# Refining an antibody Fv against CutA

The target is the divalent-cation tolerance protein CutA from Chlamydiota: MSHKWPICVNKKGFVQIYWTCGSIGEAREIACYLVENHLVACANIIPNVESVYLWKEKLESGAEVKVIFKTREEKFEAVKETILQRCSYDVPEILQVPITDGHQPYLDWVASQMPKP

The starting binder is an antibody Fv with a heavy and a light chain: VH: DVQLQESGPSLVKPSQTLSLTCSVTGDSVTRGLSSWIRKFPGNRLEYMGFVKSNGKAYYNPSLKSRISITRDTSKNQYYLDLNSVTTEDTATYYCANRDLEYWGQGTLVTVSA VL: DIVLTQSPATLSVTPGNSVSLSCRASQSVDILLHWYQQKSHESPRLLIKYASILESGIPSRFSGSGSGTDFTLSINSVETEDFGMYFCQQSYKRTGTFGGGTKLEIK

Co-folded model of the target and the binder:
Amino acid sequence: MSHKWPICVNKKGFVQIYWTCGSIGEAREIACYLVENHLVACANIIPNVESVYLWKEKLESGAEVKVIFKTREEKFEAVKETILQRCSYDVPEILQVPITDGHQPYLDWVASQMPKP
Amino acid sequence: DVQLQESGPSLVKPSQTLSLTCSVTGDSVTRGLSSWIRKFPGNRLEYMGFVKSNGKAYYNPSLKSRISITRDTSKNQYYLDLNSVTTEDTATYYCANRDLEYWGQGTLVTVSA
Amino acid sequence: DIVLTQSPATLSVTPGNSVSLSCRASQSVDILLHWYQQKSHESPRLLIKYASILESGIPSRFSGSGSGTDFTLSINSVETEDFGMYFCQQSYKRTGTFGGGTKLEIK
């Protein structure tokens, strides 16, 4: 038994990349690195995110930092691997979320921040 | 202005442990991007291992049973220990940051009876 | 392990001419492929990161291209200071690996 969910077929697009880490210093360091190396166009850093989850069957909460990058879809693997090599968490949140539509001049700016092959 | 400097013996006998120190200025070893690389005679480079910011070390599988990389944050230094050396471990040893942007000068270590 | 195969092993060139150096990976490394120069009696120097991004302070005659498994370092109008060893290095899998190198020498 299967069903089809809509997917973004044939759109070569932009993505947001969500990353969660434990400190503002780490977030700034890695975000600046990714921007300087043209792996992402920009980063939004949200310094006070309260996370709630179960850990070993116990409800936990803690303060974290969330970073949202904007970049091209084809950059996701490089961004992910770069974060994994540098971040302190063993299994950090790193998710890509496709941008299905947007303000075109902003998307043009995002594209302009990456070197062309 | 990051600088790295290797120090340690230039001659080690077979079966001994090779111990090297990397002294870091201009950045902190607590950022966890601390690497060792070696260059063999014949210009072959080998990435030996590194330590992440959380203190966890990752080693080249070919060296896994013989290698240890540790750090001392109070001295801003990190260390390479390579056990049970043979003449095949003769190489120039470099310390470098994880991105391999900043390298020490390198130190030649000869393993010889 | 990811094997990086550099070719040619040696490249002889007259200064002023342009050259291309090849690095091929045994499996995809995406764009996580970096180029280093090592001159005699010096430590390696990073030239190109992420396949195509020129490191600060490196002359613009150097450029890189490629993704996946096939990568090229190009040097336009080789100068006498460019002679030495060139290595590719992947950072896709830990701990990373280096290619065997290409020696660039005066013809």
């Amino acid at each position: 038994m299967s069903h089809k969910w809509p997917i973004c077929v044939n759109k070569k697009g932009f993505v947001q990349i969500y990353w969660t880490c434990g400190s503002i210093g780490e977030a700034r360091e890695i975000a600046c690195y990714l921007v300087e190396n043209h792996l992402v166009a920009c980063a939004n850093i949200i310094p006070n995110v309260e996370s709630v989850y179960l850990w070993k069957e116990k409800l936990e909460s803690g303060a974290e930092v969330k970073v949202i990058f904007k970049t091209r879809e084809e950059k996701f693997e490089a961004v992910k691997e770069t974060i994994l090599q540098r971040c302190s968490y063993d299994v950090p949140e790193i998710l890509q979320v496709p941008i299905t539509d947007g303000h075109q001049p902003y998307l043009d700016w995002v594209a302009s921040q990456m070197p062309k092959p | 202005d990051v600088q790295l400097q290797e120090s340690g013996p230039s001659l080690v006998k077979p079966s001994q442990t090779l111990s090297l120190t990397c002294s870091v200025t201009g950045d902190s070893v607590t950022r966890g991007l601390s690497s060792w690389i070696r260059k063999f005679p014949g210009n072959r480079l080998e990435y030996m291992g590194f330590v992440k910011s959380n203190g966890k070390a990752y080693y080249n599988p070919s060296l896994k049973s013989r290698i240890s990389i540790t750090r001392d944050t109070s001295k801003n230094q990190y260390y390479l220990d390579l056990n049970s050396v043979t003449t095949e471990d003769t190489a120039t040893y470099y310390c470098a940051n994880r991105d391999l942007e900043y390298w020490g000068q390198g130190t030649l270590v000869t393993v010889s009876a | 392990d990811i094997v990086l195969t550099q070719s040619p092993a040696t490249l002889s060139v007259t200064p002023g001419n342009s050259v291309s150096l090849s690095c091929r990976a045994s499996q995809s490394v995406d764009i996580l492929l970096h180029w280093y120069q090592q001159k005699s009696h010096e430590s390696p120097r990073l030239l190109i990161k992420y396949a195509s991004i020129l490191e600060s302070g490196i002359p613009s005659r150097f450029s890189g291209s490629g993704s996946g498994t096939d990568f090229t370092l190009s040097i336009n109008s080789v100068e006498t200071e460019d002679f030495g060893m060139y290595f590719c290095q992947q950072s896709y899998k830990r701990t990373g690996t280096f290619g065997g190198g290409t020696k660039l020498e005066i013809k």

The site is mostly helical, with adjoining loops. At the start, the heavy chain meets target Glu29, Tyr33 and the stretch from Leu84 to Ser88. The light chain covers Tyr33, Asn37 to Leu39, and the helix from Glu77 to Gln85. Numbering is sequential along each chain; binder residues are marked heavy or light, and all others belong to the target.

All structures and outcomes here are computational predictions, not measured in any experiment.

## 1. Heavy R31Y; light L32F, Y92R

Per the model, these replacements probably lower affinity sharply from the starting design. No reliable pose emerges, so only the old contacts offer clues. Heavy Arg31 forms a salt bridge with Glu29, which tyrosine cannot. Light Leu32 rests on Ala78 and Glu81, where a ring may fit poorly, and light Tyr92 hydrogen-bonds to Glu77.

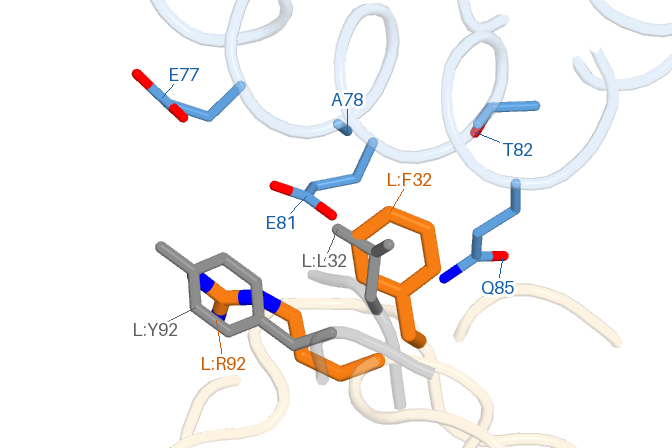
Light L32F and Y92R near Glu77, Ala78 and Glu81, with old side chains gray, new ones orange and target residues blue. In every panel, a dashed line is a polar contact in that particular model; the text counts only contacts that most of the models share.

## 2. Light I31S, S91N, Y92P, G96S

Once these replacements are in the sequence, predicted affinity is much lower. Light Ser31 only grazes Ala78, which the larger isoleucine covers. Light Pro92 loses tyrosine's hydrogen bond to Glu77 and most of its packing. Light Asn91 keeps a backbone bond to Gln85, and light 96 makes no lasting contact either way. The thinner cover on the helix plausibly outweighs small heavy-chain gains.

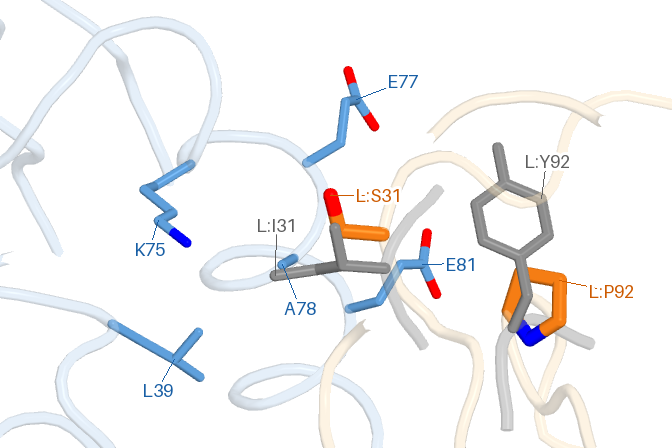
Light Y92P and I31S near Glu77, Ala78 and Glu81.

## 3. Heavy S53D, Y58M; light Y50R, I53L

When you put these into the binder, modelled affinity falls steeply, and the pose becomes uncertain. Both heavy residues originally just brush the target, and light Ile53 lies against His38. Light Tyr50 has most to lose: it hydrogen-bonds to Tyr33 and Thr82 and packs against Tyr33, Asn37 and Leu39. A flexible, charged arginine may suit that partly hydrophobic patch poorly.

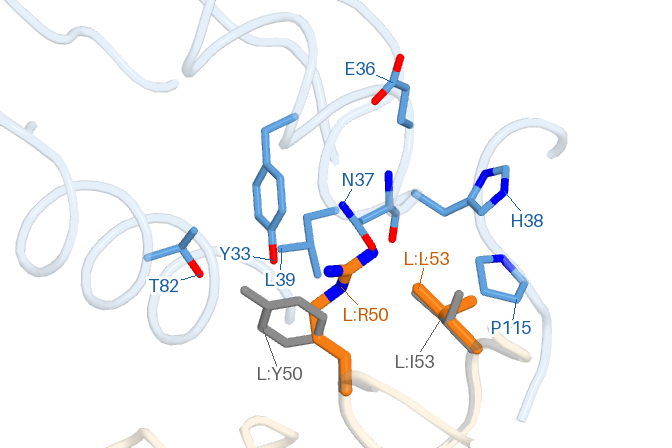
Light Y50R and I53L laid onto the earlier design's pose, near Tyr33, Asn37, His38 and Leu39.

## 4. Heavy K52N; light I53L, Y92H, R94K

Let's talk about this set: it is predicted to help binding. Heavy Lys52 bonds to the backbone of Leu84 and Cys87. Asparagine, whose amide can both donate and accept hydrogen bonds, instead engages the backbone of Gln85, Arg86 and Cys87 and packs against Arg86.

Light Leu53 extends its contact from His38 to Asn37, light His92 preserves the bond to Glu77, and light Lys94 gains a backbone bond to Gln85. Heavy Gly32 and Ser53 now bond to Glu29, although heavy Asn54 loses its bond to Ser88 and light Tyr50 its bond to Thr82. All four replacements carry forward into the best design so far, sharing the credit.

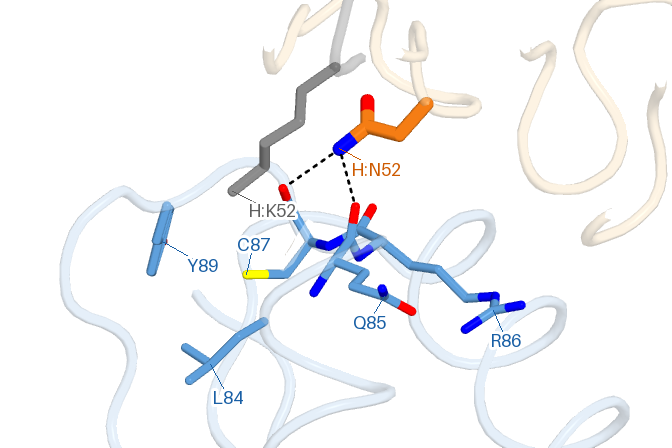
Heavy K52N beside Leu84, Gln85, Arg86 and Cys87.

## 5. Heavy G32K, L33I, D99V; light L32K

Predicted affinity for this variant goes far down, with no dependable pose. Valine cannot reproduce heavy Asp99's salt bridge to Arg86. Lysines add bulk and charge where heavy Gly32 approaches Glu29 and light Leu32 covers Ala78. Isoleucine also reshapes heavy 33, which packs against Gln85 and Arg86. Any of these could contribute.

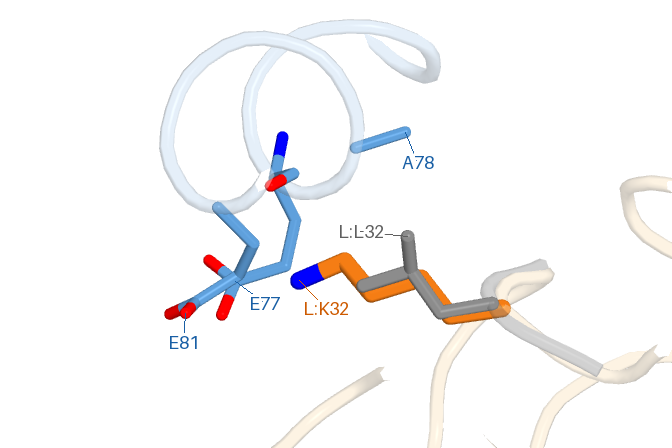
Light L32K laid onto the earlier design's pose, near Glu77, Ala78 and Glu81.

## 6. Heavy F50Y, N54P

Per the model, this pair probably boosts affinity. Heavy Phe50 only packs against Gln85; tyrosine adds a hydroxyl and hydrogen-bonds to that residue's backbone. Heavy Pro54 gives up asparagine's bond to the Arg86 backbone but stays against Ser88, and may stiffen its own loop. The backbone bond to Gln85 shifts from light Lys94 to light Ser91. Both replacements are kept.

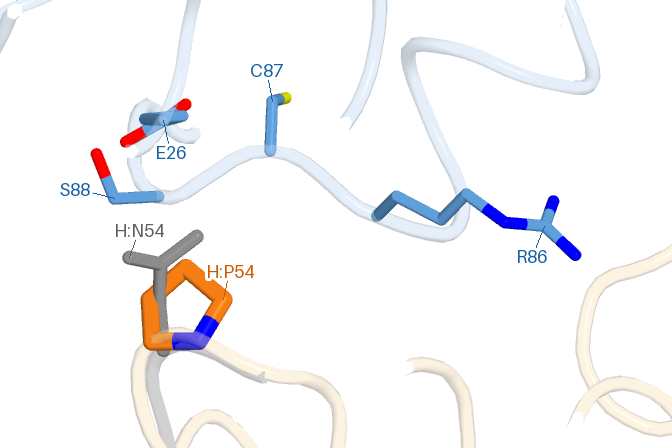
Heavy N54P near Arg86, Cys87 and Ser88.

## 7. Light S52N, S91F, K93G

Once these are in the sequence, affinity is expected to be higher. Light Phe91 retains serine's backbone bond to Gln85 and adds a ring that packs against it. Light Lys93 hardly reaches Gln85, whereas glycine bonds through its backbone to both Glu81 and Gln85, perhaps because losing the side chain lets the loop settle closer. Light Asn52 makes a new contact with Pro117, and light Lys94 now rests on Leu84. All three replacements join the best design so far.

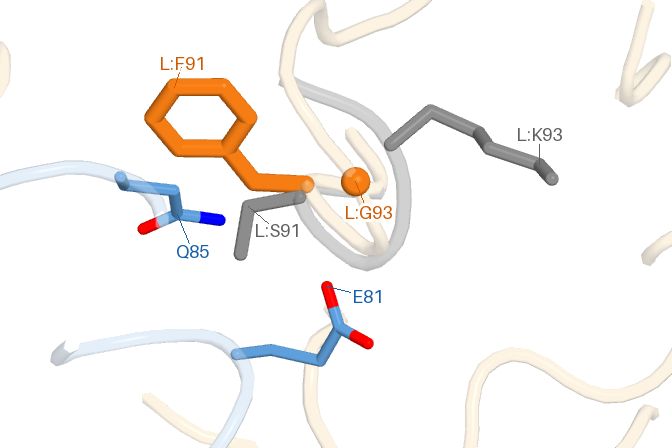
Light S91F and K93G beside Glu81 and Gln85.

## 8. Heavy T30Y; light F91Y

When you put these tyrosines into the binder, predicted affinity falls. Heavy 30 merely skims Glu29 before and after, and light Tyr91 keeps phenylalanine's packing and backbone bond at Gln85. The contacts do not explain the decline.

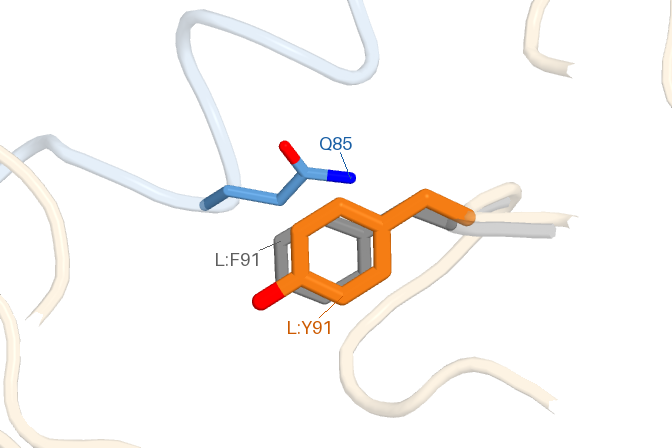
Light F91Y beside Gln85.

## 9. Heavy R31Y; light F91Y

Consider light F91Y with a different partner, heavy R31Y: this pair is predicted to hurt binding. Heavy Arg31 by now only brushes Glu29, and tyrosine packs there more fully. Light Tyr91 again holds its Gln85 contacts, but light Lys94 leaves Leu84. The added hydroxyl at light 91 is a suspect common to both variants, though it is never tested alone.

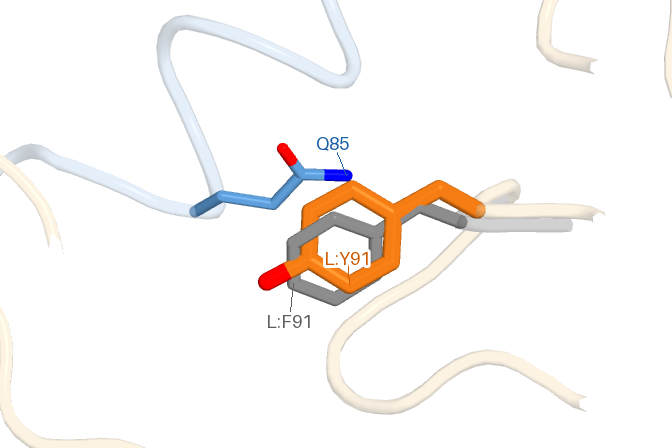
Light F91Y and the target's Gln85.

## 10. Heavy K56Y, D99I

Predicted affinity for this variant goes down. Heavy Lys56 forms a salt bridge with Asp90 and bonds to the Ser88 backbone; tyrosine keeps only the packing on Ser88. Heavy Ile99 loses aspartate's salt bridge to Arg86 and scarcely reaches Tyr33. Removing two complementary charge pairs is the likely cost.

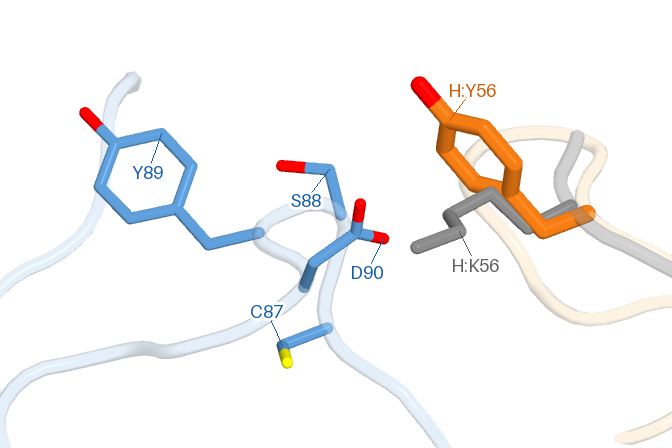
Heavy K56Y near Ser88, Tyr89 and Asp90.

## 11. Heavy L33E, N52D; light L32Y, F91K

Per the model, these replacements probably weaken binding greatly, and no trustworthy pose is found. Charges replace heavy Leu33 against Arg86 and light Phe91 against Gln85. Aspartate at heavy 52 lacks asparagine's ability to donate hydrogen bonds to the target backbone, while light 32 grows bulkier beside Ala78. The individual effects cannot be separated.

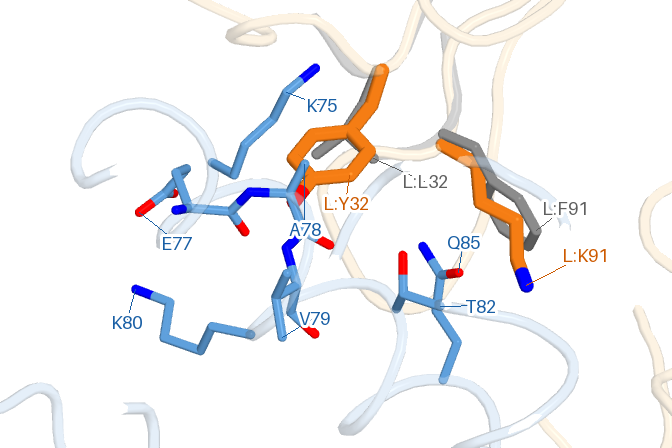
Light L32Y and F91K laid onto the earlier design's pose, near Glu77, Ala78 and Gln85.

## 12. Heavy Y50H; light L32F, F91L, G93D

Once these are in the sequence, computed affinity is far lower. Heavy His50 loses tyrosine's hold on Gln85, light Leu91 keeps the backbone bond but not the packing, and light Asp93 loses glycine's bonds to Glu81 and Gln85. Light Phe32 still covers Ala78 and Glu81. With heavy Asn52 also loosening, the unravelling around Gln85 seems the best explanation.

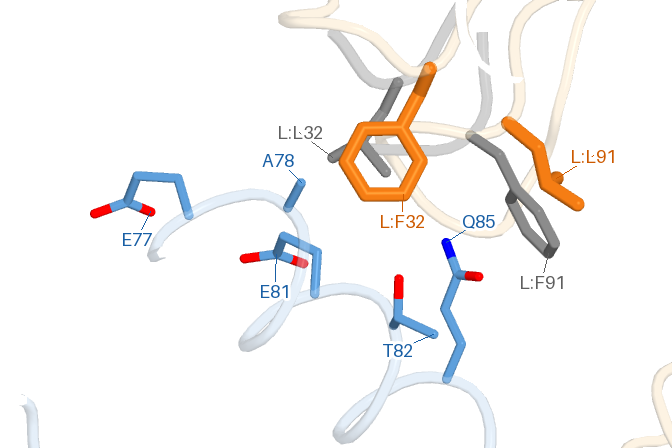
Light L32F and F91L near Ala78, Glu81 and Gln85.

## 13. Heavy G32D; light L32I, Y50K

When you put these into the binder, predicted affinity drops sharply. Heavy Asp32 trades glycine's backbone bond to Glu29 for a salt bridge with Arg86, and light Ile32 keeps leucine's contacts. Light Lys50, however, abandons Tyr33 and Asn37 and only grazes Leu39. Light Leu53 loses its packing too, and heavy Tyr50 its bond to Gln85. The new salt bridge apparently cannot offset these losses.

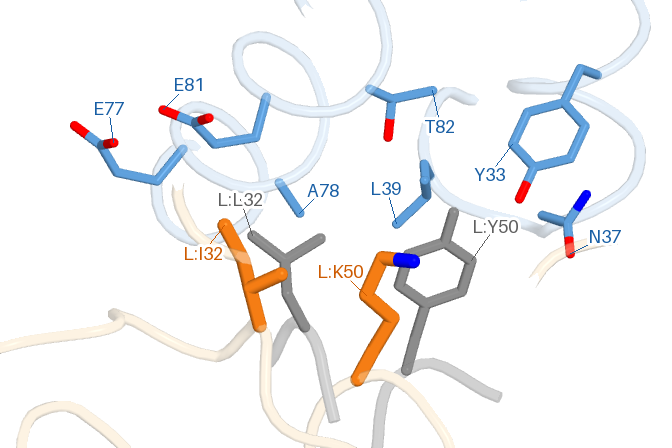
Light Y50K and L32I near Tyr33, Asn37, Leu39, Ala78 and Glu81.

## 14. Heavy Y50L; light D30Q, L53T

Now take this trio: it is expected to hurt binding. Light Gln30 rests on Glu77 just as aspartate does. Heavy Leu50, with no hydroxyl or ring, no longer holds Gln85, and the shorter light Thr53 slips off Asn37 and His38. Both probably lack the necessary reach.

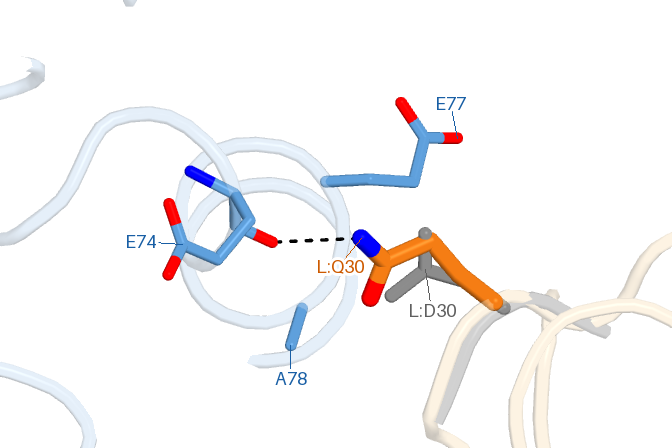
Light D30Q near Glu74, Glu77 and Ala78.

## 15. Heavy L33R; light L53K

Predicted affinity for this variant goes down steeply, and the model cannot place it reliably. Both leucines give way to long, positive side chains. Heavy Arg33 would face Arg86, inviting repulsion, while light Lys53 may pack less well against Asn37 and His38.

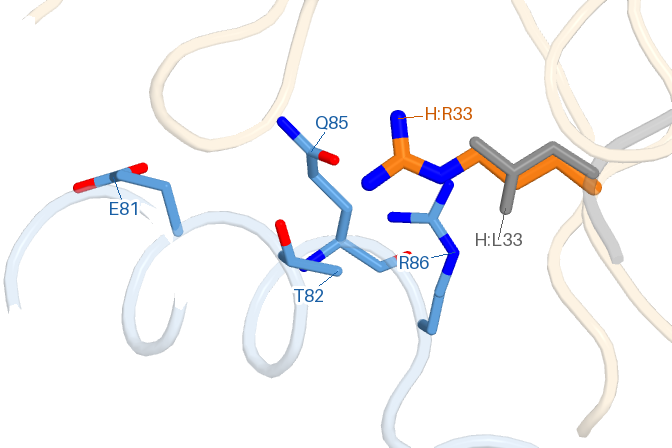
Heavy L33R laid onto the earlier design's pose, near Gln85 and Arg86.

## 16. Light L32Y, N52P

Per the model, this pair probably lowers affinity by a wide margin. Light Tyr32 keeps leucine's packing and adds a bond to the Ala78 backbone, but light Asp30 and His92 lose their hold on Glu77, suggesting that the ring displaces its neighbours. Light Pro52 also leaves Pro117 and only brushes Lys116.

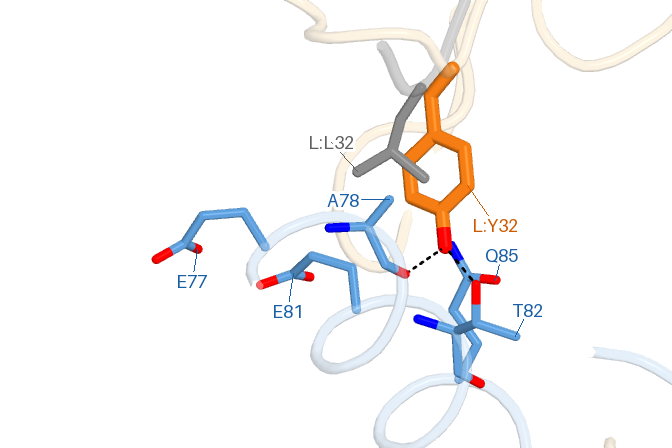
Light L32Y near Glu77, Ala78 and Glu81.

## What the target asks of a binder

The best design overall is variant 7: VH: DVQLQESGPSLVKPSQTLSLTCSVTGDSVTRGLSSWIRKFPGNRLEYMGYVNSPGKAYYNPSLKSRISITRDTSKNQYYLDLNSVTTEDTATYYCANRDLEYWGQGTLVTVSA VL: DIVLTQSPATLSVTPGNSVSLSCRASQSVDILLHWYQQKSHESPRLLIKYANLLESGIPSRFSGSGSGTDFTLSINSVETEDFGMYFCQQFHGKTGTFGGGTKLEIK

It carries heavy F50Y, K52N and N54P, with light S52N, I53L, S91F, Y92H, K93G and R94K. Its interface is modelled confidently, and it is predicted to bind far better than the start.

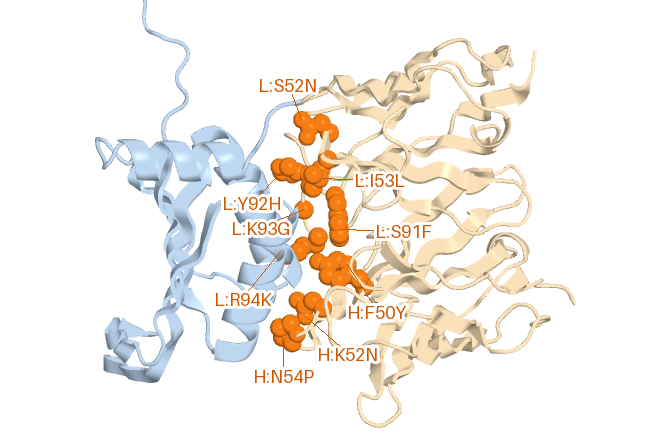
The whole final complex, with the target pale blue, the binder pale orange and side chains that differ from the start as orange spheres.

Because replacements always come in groups, preferences at single positions are inferences. The predictions favor surrounding Gln85 and its neighbours with packing and backbone hydrogen bonds: tyrosine at heavy 50, asparagine at heavy 52, phenylalanine at light 91 and glycine at light 93. They favor complementary charges, with heavy Asp99 facing Arg86 and heavy Lys56 facing Asp90.

For the patch from Tyr33 to Leu39, they favor tyrosine at light 50 and leucine at light 53. Along Glu77 to Glu81, they favor aliphatic side chains at light 31 and 32 and a hydrogen-bonding ring at light 92.

They argue against charges at the packing positions heavy 33 and light 50, 53 and 91, and against adding a side chain to heavy Gly32. Light Leu32 is also best left alone, since every variant that replaces it, even with isoleucine, is predicted to bind far more weakly.